# Substitutions in a minibinder against the chaperone ElfD

The target was the probable fimbrial chaperone protein ElfD from Escherichia coli O157:H7.

Target sequence: AGKGGVGLAATRLVYSEGEEQISLGVRNTSPDVPYLIQSWVMTPDNKKSADFIITPPLFVLNPANENLLRIMYIGAPLAKDRETLFFTSVRAVPSTTKREEGNTLKIATQSVIKLFWRPKGLAYPLGEAPAKLRCTSSADMVTVSNPTPYFITLTDLKIGGKLVKNQMISPFDKYQFSLPKGAKNSSVTYRTINDYGAETPQLNCKS

Starting binder sequence: MLKVRGVKIKKIKGKLRIRLDLEIEEKRNGKKKKTKITVDIEVPIDPDDDDNDIIITIIYYPNP

In silico complex, binder last:
């Protein structure tokens, strides 16, 4: 049945320029099922990146145990003026499952989390970035502009008092939202997600 | 042959619970047989929702 499984110790990762490696915890909360763990880094087009190495790339994670993945960037220099987006994938294949009338059925899960490659020398730290977002509106649309070098995930996003689904906005980019049905106006409030996966304080979007 | 007939997802703090309703059709002794299976999956998740994806792969090995 659904008793435990494989979880990650973070919901996002930051690889800072100059670091030799970063770590990601992986835990097996099942009391009795070992899992085969495969890990790799992907580009946003869902292709494996040859520019990262994860150690160990494949191992068995026994019940109630945890392990530490080490992730190293080995590629060419990336953009210096903004973050570059990757994804870390961790796939867990159970080593045992129940047979169904002599046949074997296995359910593998793959957890995919964001991995931000962050250059040195950005003008300000991430903590200052949420307040730099700017909003403009038209009759039926609201545009949120991200003038920062960081990827910004909007959470608890409200337009005209109506909750809107989360959205990540790329560095130096913008995203256009339709005005929600029943919105009283085009005002925008939001929170963001910091490097530790926590929501930041609510802000009013400025024009 | 394996078909996914339904998926239910429930998020609670610290866990993602996924219910899969599966149907397996196979031929035994010249006859077709359909078997319905419900699978419950639990994935621990640590912090608040960050819109991260969970990809589920169903692997079926028929009896040789």
């Amino acid at each position: 049945a659904g008793k435990g499984g494989v979880g990650l110790a973070a919901t996002r990762l930051v690889y800072s320029e100059g670091e030799e490696q970063i770590s990601l915890g992986v835990r097996n909360t099942s009391p009795d099922v070992p899992y085969l763990i495969q890990s790799w880094v992907m580009t946003p087009d869902n292709k494996k990146s040859a520019d990262f190495i994860i150690t160990p790339p494949l191992f068995v994670l026994n019940p109630a145990n945890e392990n530490l993945l080490r992730i190293m960037y080995i590629g060419a220099p990336l953009a210096k003026d903004r973050e570059t987006l990757f994804f870390t994938s961790v796939r867990a294949v159970p080593s045992t499952t129940k047979r169904e009338e002599g046949n074997t059925l296995k359910i593998a899960t793959q957890s995919v989390i964001k991995l931000f490659w962050r250059p040195k020398g950005l003008a300000y730290p991430l903590g200052e970035a949420p307040a730099k977002l700017r909003c403009t509106s038209s009759a039926d649309m609201v545009t949120v502009s991200n003038p920062t070098p960081y990827f910004i995930t909007l959470t608890d996003l409200k337009i005209g008092g109506k909750l809107v689904k989360n959205q990540m906005i790329s560095p130096f980019d913008k995203y256009q939202f339709s005005l929600p049905k029943g919105a009283k106006n085009s005002s925008v409030t939001y929170r963001t997600i910091n490097d530790y996966g926590a929501e930041t304080p609510q802000l009013n979007c400025k024009s | 042959m394996l078909k996914v007939r339904g998926v239910k997802i429930k998020k609670i703090k610290g866990k993602l619970r996924i219910r899969l309703d599966l149907e397996i059709e196979e031929k035994r002794n010249g006859k077709k047989k359909k078997t319905k299976i419900t699978v419950d999956i639990e994935v621990p998740i640590d912090p608040d929702d960050d819109d991260n994806d969970i990809i589920i792969t169903i692997i079926y090995y028929p009896n040789p």

All structures and changes in binding described here were computed predictions, and none was checked by experiment.

## 1. T to F at position 57

Substituting T to F at position 57 probably weakened predicted binding, and the starting sequence remained the working design. In the binder's fourth strand, T57 made a backbone hydrogen bond with target A108. The phenylalanine kept that bond and added contact with target R91, A108 and Q110, so the contacts did not explain the likely loss.

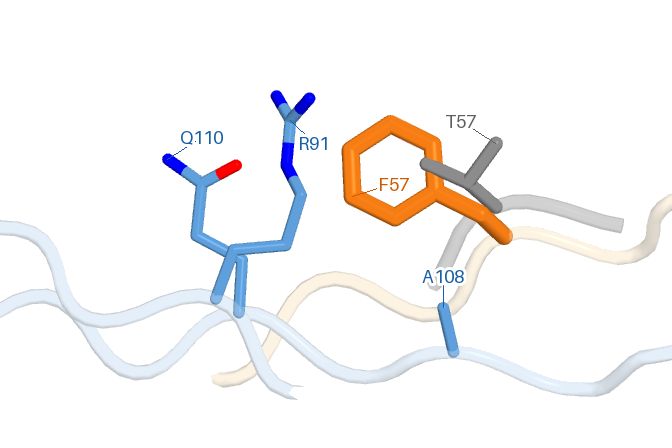
T to F at position 57 beside target R91, A108 and Q110, with the old side chain gray, the new one orange and target residues blue. Throughout, dashed lines are the polar contacts of just the one model drawn; a bond that most other predictions lack is treated as absent in the text.

## 2. P to N at position 47

Predicted binding was stronger with P to N at position 47, and this became the working design. The proline, in a binder loop, had made no lasting contact with the target. Asparagine offered an amide that hydrogen-bonded to the backbone of target G197, while binder D49 gained contacts with target A198 and E199. Better anchoring of the loop plausibly accounted for the gain.

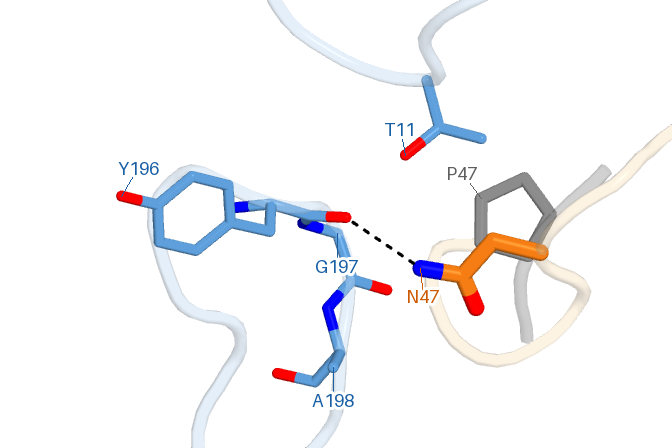
P to N at position 47, with target T11, Y196, G197 and A198.

## 3. N to I at position 47

The design with N to I at position 47 was a poorer predicted binder and was dropped. Isoleucine lay against target A10, T11 and G197, but its hydrocarbon side chain could not hydrogen-bond to G197. Binder D49 also lost its bond to target E199. Nonpolar contact apparently did not make up for these polar links.

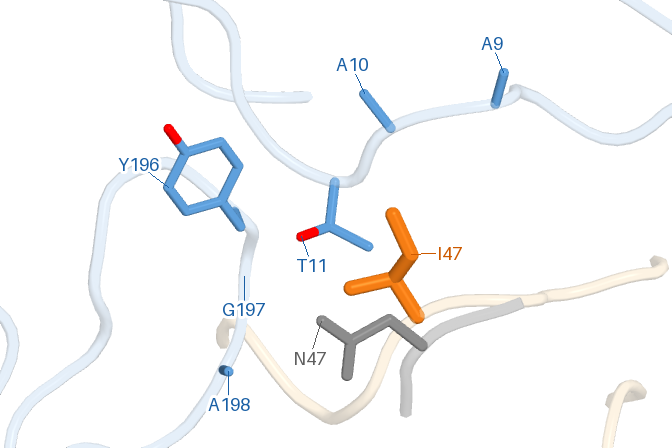
N to I at position 47, among target A10, T11 and G197.

## 4. N to A at position 63

N to A at position 63 was predicted to be harmless, though it was not adopted. Near the binder's C terminus, both residues touched target G102 and bonded through their own backbone to target N103. Neither interaction seemed to need the side-chain amide.

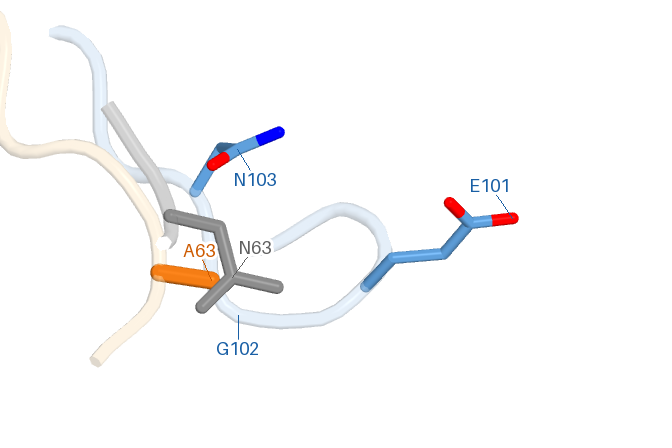
N to A at position 63, near target E101, G102 and N103.

## 5. I to E at position 59

With I to E at position 59, predicted binding was about the same, and isoleucine stayed. This fourth-strand residue paired with target K106 through the backbone, as did the glutamate. Such pairing is open to most side chains, which may explain why a charge was tolerated.

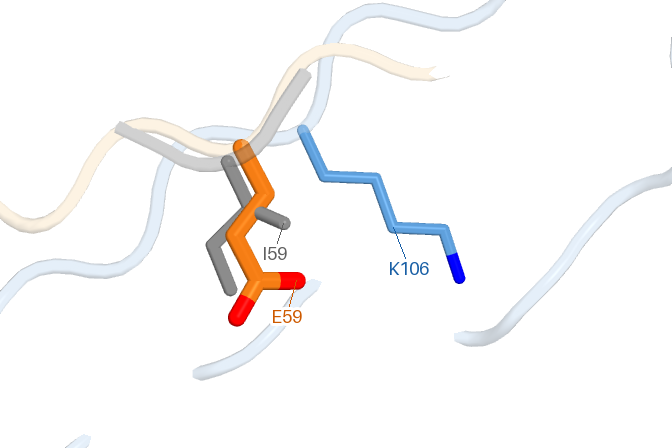
I to E at position 59, beside target K106.

## 6. Positions 47, 56 and 57

Together, N to Y at position 47, I to L at position 56 and T to K at position 57 were predicted to diminish binding, and none was kept. The binder shifted on the target. Its Y47 bonded to the backbone of target A9 and A10 instead of G197. Binder K57 paired with target Q110 instead of A108, and the faint contacts of position 56 moved the same way. The fourth strand thus appeared to slip by two residues, although no single substitution could be blamed.

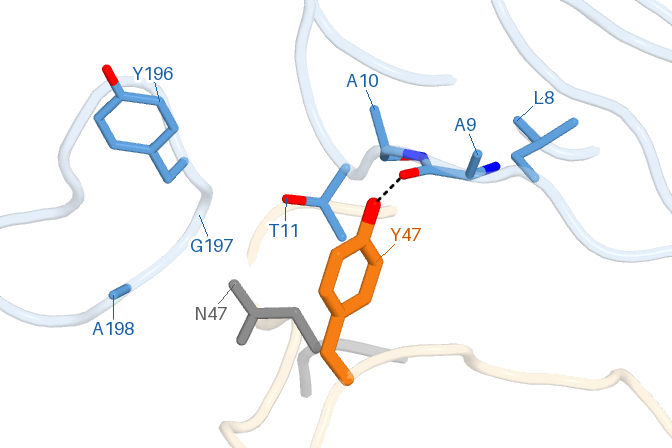
N to Y at position 47, with target A9, A10, T11 and G197.

## 7. Positions 20, 58 and 59

The design combining L to M at position 20, I to E at position 58 and I to M at position 59 scored far below the working design and was discarded. Binder L20 and I58 had lightly contacted the target stretch from L105 to I107, where binder I59 paired with K106. The new complex could not be modelled reliably. A charge at position 58, near hydrophobic target side chains, was one possible cause, but it was not tested alone.

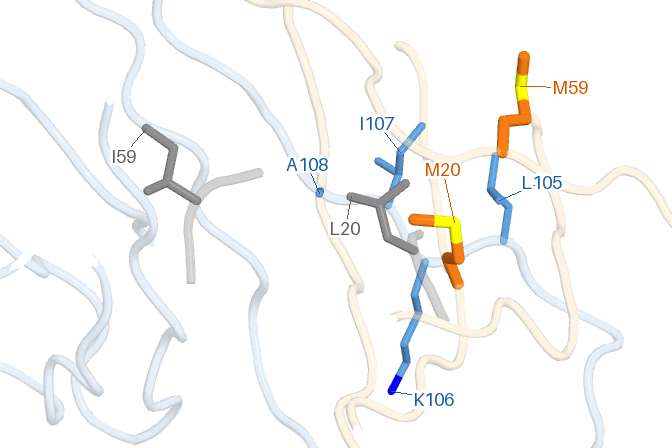
L to M at position 20 and I to M at position 59 near target L105 to A108, with the old binder laid onto the new pose.

## 8. R to K at position 28

R to K at position 28 left predicted binding essentially unchanged and was not carried forward. From the second strand, arginine had made both a salt bridge to target E101 and a hydrogen bond to its backbone. Lysine kept only the salt bridge, suggesting that the extra bond mattered little.

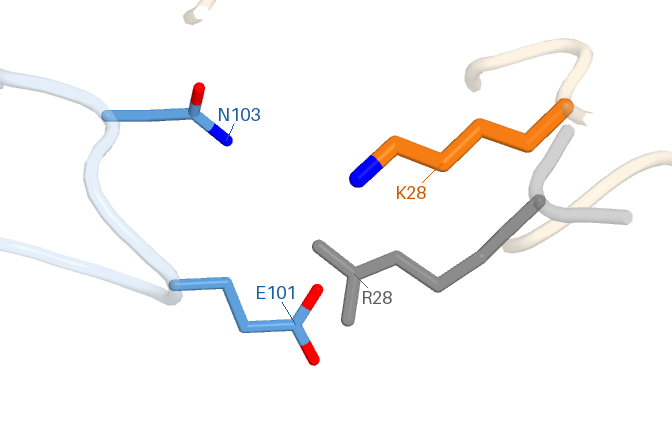
R to K at position 28, with target E101 and N103.

## 9. Positions 41, 51 and 59

Predicted binding was far weaker after I to Y at position 41, D to H at position 51 and I to Y at position 59, so the working design stood. Binder Y41 still met target I107, and binder Y59 added a hydrogen bond to target R91. Binder H51, however, lost the aspartate's bond to target N166. That loss or the extra bulk at position 41 might have contributed, but the effects could not be separated.

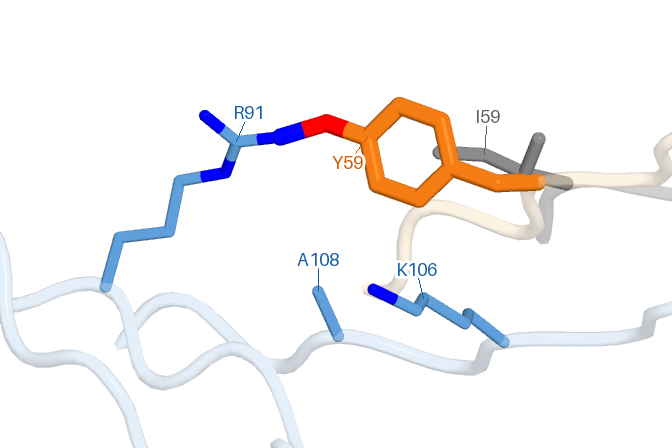
I to Y at position 59, with target R91, K106 and A108.

## 10. Positions 46, 49 and 55

D to A at position 46, D to N at position 49 and I to K at position 55 were jointly predicted to boost binding, and all three entered the working design. Position 46 exchanged a salt bridge with target R27 for close contact with target A9 and A10. Binder N49 removed a negative charge beside target E199 and bonded to the backbone of target G197. Binder K55 kept the strand pairing with target Q110 and added a hydrogen bond to target N46. A closer loop fit, reduced repulsion and the new bonds were all plausible contributors, and none was isolated.

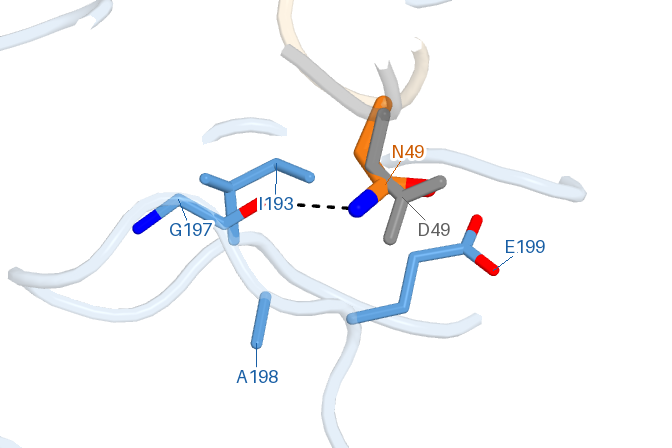
D to N at position 49, with target I193, G197, A198 and E199.

## 11. Positions 46, 59 and 62

Combining A to E at position 46, I to F at position 59 and P to F at position 62 gave a far poorer predicted binder, which was set aside. Binder E46 restored the salt bridge to target R27, and F62 rested against target N103 and L105. Yet the binder moved: its F59 paired with target A108 instead of K106, and its N47 lost hold of target T11. The new contacts apparently could not offset a displaced strand.

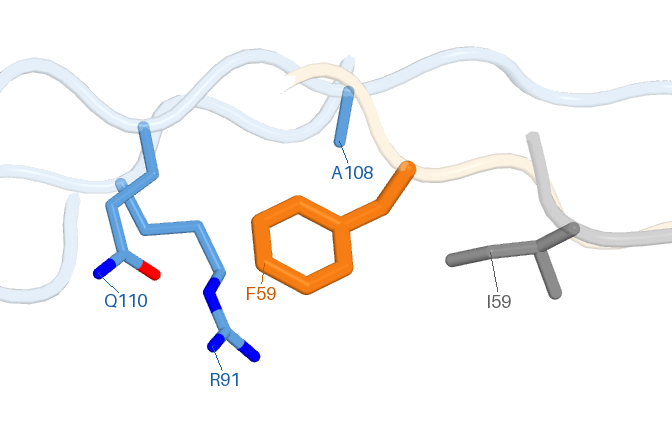
I to F at position 59 near target R91, A108 and Q110, with the old binder laid onto the new pose.

## 12. Positions 42, 47 and 61

The set of E to Q at position 42, N to H at position 47 and Y to L at position 61 was predicted to be very harmful and was rejected. Position 42 traded contact with target G4 for a backbone bond with G5. Binder H47 bonded to the backbone of target Y196 in place of the bond to T11, and binder L61 retained only its backbone link to target T104. Disturbance of the loop would fit the earlier results at position 47, though the other substitutions may have shared responsibility.

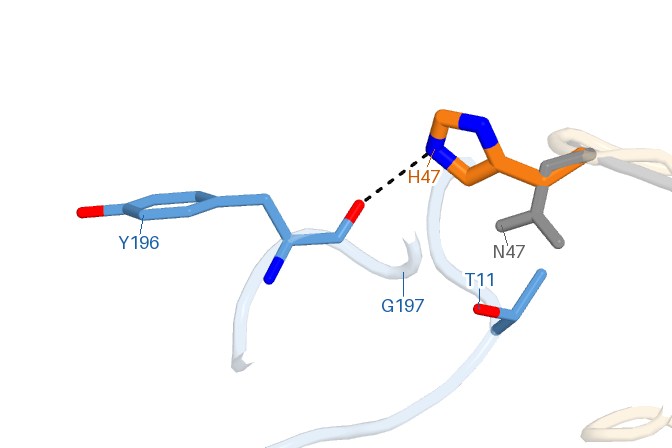
N to H at position 47, with target T11, Y196 and G197.

## 13. Y to Q at position 60

Y to Q at position 60 weakened predicted binding, so tyrosine was retained. This fourth-strand residue had covered target N103 and L105 and hydrogen-bonded to N103. Glutamine reached only L105, and binder L20 and L22 lost their contacts with target I107 and L105. The ring probably supported this hydrophobic cluster while supplying a polar bond at its edge.

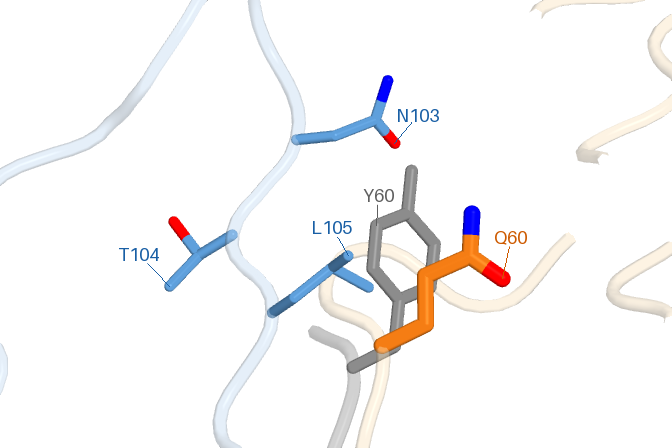
Y to Q at position 60, beside target N103, T104 and L105.

## 14. Y to K at position 61

The design with Y to K at position 61 scored about level with the working design and did not replace it. Lysine preserved the backbone bond with target T104 but lost the tyrosine's packing against it. At this end of the fourth strand, the ring appeared dispensable.

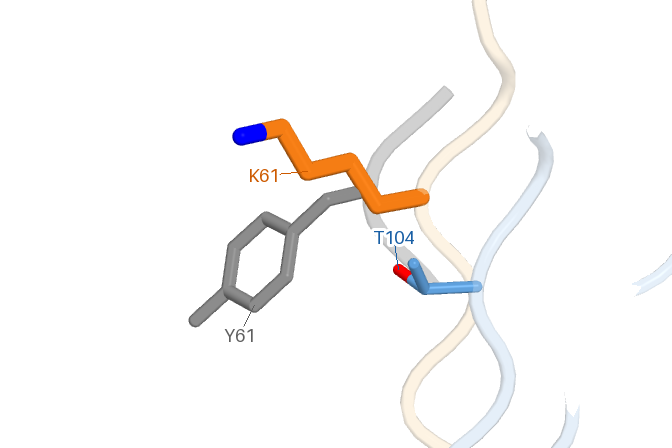
Y to K at position 61, next to target T104.

## 15. I to Y at position 56

Predicted binding hardly changed with I to Y at position 56, which was not kept. Isoleucine had sat against target T109, whereas tyrosine only grazed target I107 to T109. The contact lost from the fourth strand was either minor or balanced by small adjustments elsewhere.

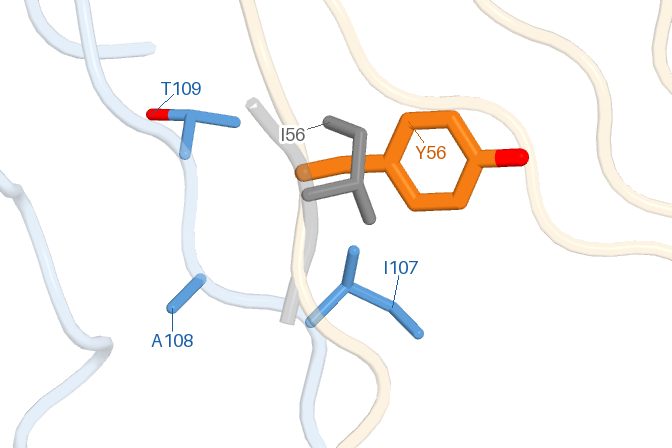
I to Y at position 56, with target I107, A108 and T109.

## 16. Positions 49, 55 and 63

N to F at position 49, K to Y at position 55 and N to S at position 63 together scored below the working design and were dropped. Binder F49 could not bond to the backbone of target G197, and Y55 met target V112 but lost the bond to target N46. Binder S63 added hydrogen bonds to target G102 and N103. Elsewhere, binder D50 lost its salt bridge to target K114. The polar losses in and near the loop may have outweighed the gains at the terminus.

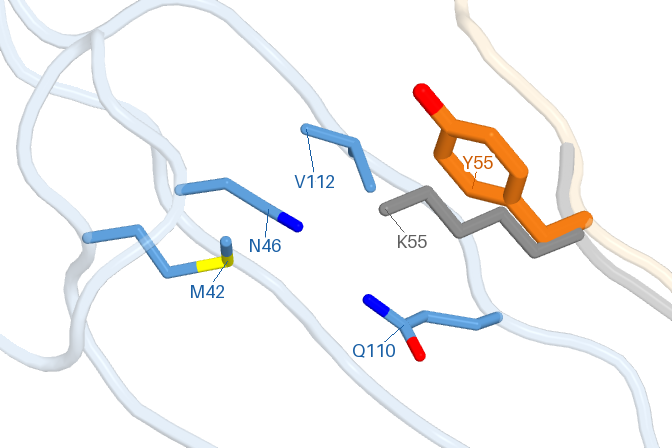
K to Y at position 55, with target M42, N46, Q110 and V112.

## 17. N to P at position 63

N to P at position 63 was predicted to be neutral, and asparagine remained. Proline has no backbone NH, and it lost the hydrogen bond to target N103 and most contact with target G102 and N103. Like the alanine design, this suggested that position 63 contributed little.

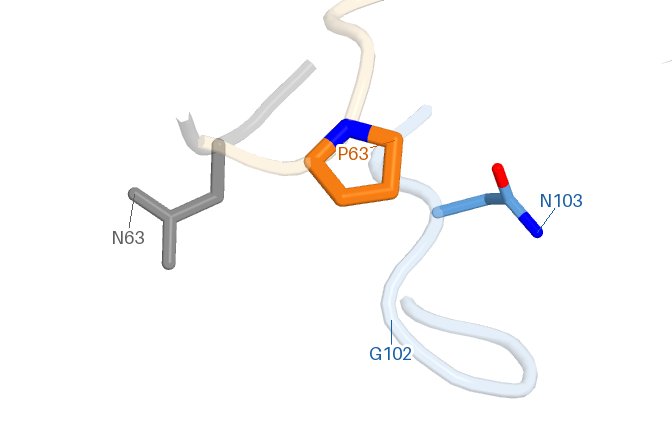
N to P at position 63, near target G102 and N103.

## 18. I to Y at position 59

On its own, I to Y at position 59 made little difference to predicted binding and was not adopted. Tyrosine maintained both the backbone bond and the packing with target K106. This hinted that the loss in design 9 arose from the accompanying substitutions, although the working design had changed since then.

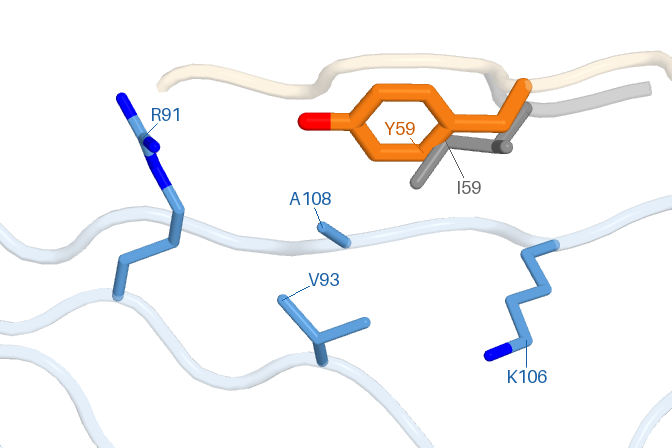
I to Y at position 59, among target R91, V93, K106 and A108.

## 19. N to E at position 52

N to E at position 52 was predicted to be slightly helpful and joined the working design. This loop residue gave up a hydrogen bond to the backbone of target T11 but lay against both T11 and I113. Binder D51 gained a bond to target T11 and a salt bridge with target R12, while binder D50 lost its bond to T11. The glutamate formed no salt bridge itself, so the small benefit may have come from this rearrangement.

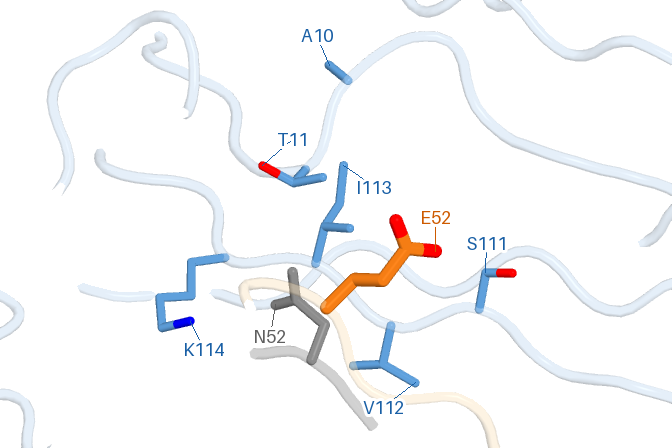
N to E at position 52, with target T11, I113 and K114.

## The final design and what ElfD favored

Design 19 was the best overall, with far stronger predicted binding than the start. It carried D to A at position 46, P to N at position 47, D to N at position 49, N to E at position 52 and I to K at position 55.

Final binder sequence: MLKVRGVKIKKIKGKLRIRLDLEIEEKRNGKKKKTKITVDIEVPIANDNDDEDIKITIIYYPNP

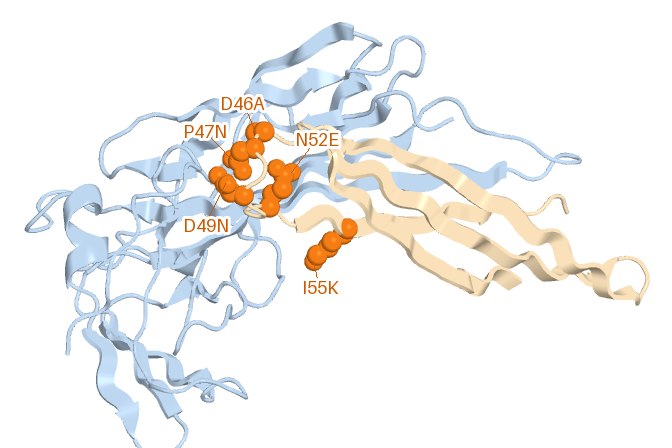
The whole final complex, with the target pale blue, the binder pale orange and side chains that differ from the start as orange spheres.

The predictions favored a binder strand paired in one register, with positions 53, 55, 57, 59 and 61 bonded through the backbone to target V112, Q110, A108, K106 and T104. Both designs that displaced this pairing scored below their working design. Alongside it, hydrophobic binder residues L20, L22, I37, V39, I41 and I58 covered target L105 and I107, and tyrosine was preferred to glutamine at position 60. Positions 28, 56, 59, 61 and 63 tolerated the single substitutions tried, without benefit.

Every predicted gain included a change in the binder loop from positions 46 to 52. The clearest preference was for asparagine at 47, within bonding reach of target T11 and G197. A small residue at 46, a neutral amide at 49 and lysine at 55 were favored as a group. Glutamate at 52 was slightly favored, with acidic binder D51 facing target R12 and K114.

The predictions argued against isoleucine at position 47 and probably phenylalanine at 57. Less certainly, because they were tried only in combinations, they also disfavored aromatic residues at 41, 47, 49 and 55, and a charge at 58 beside the target's hydrophobic side chains.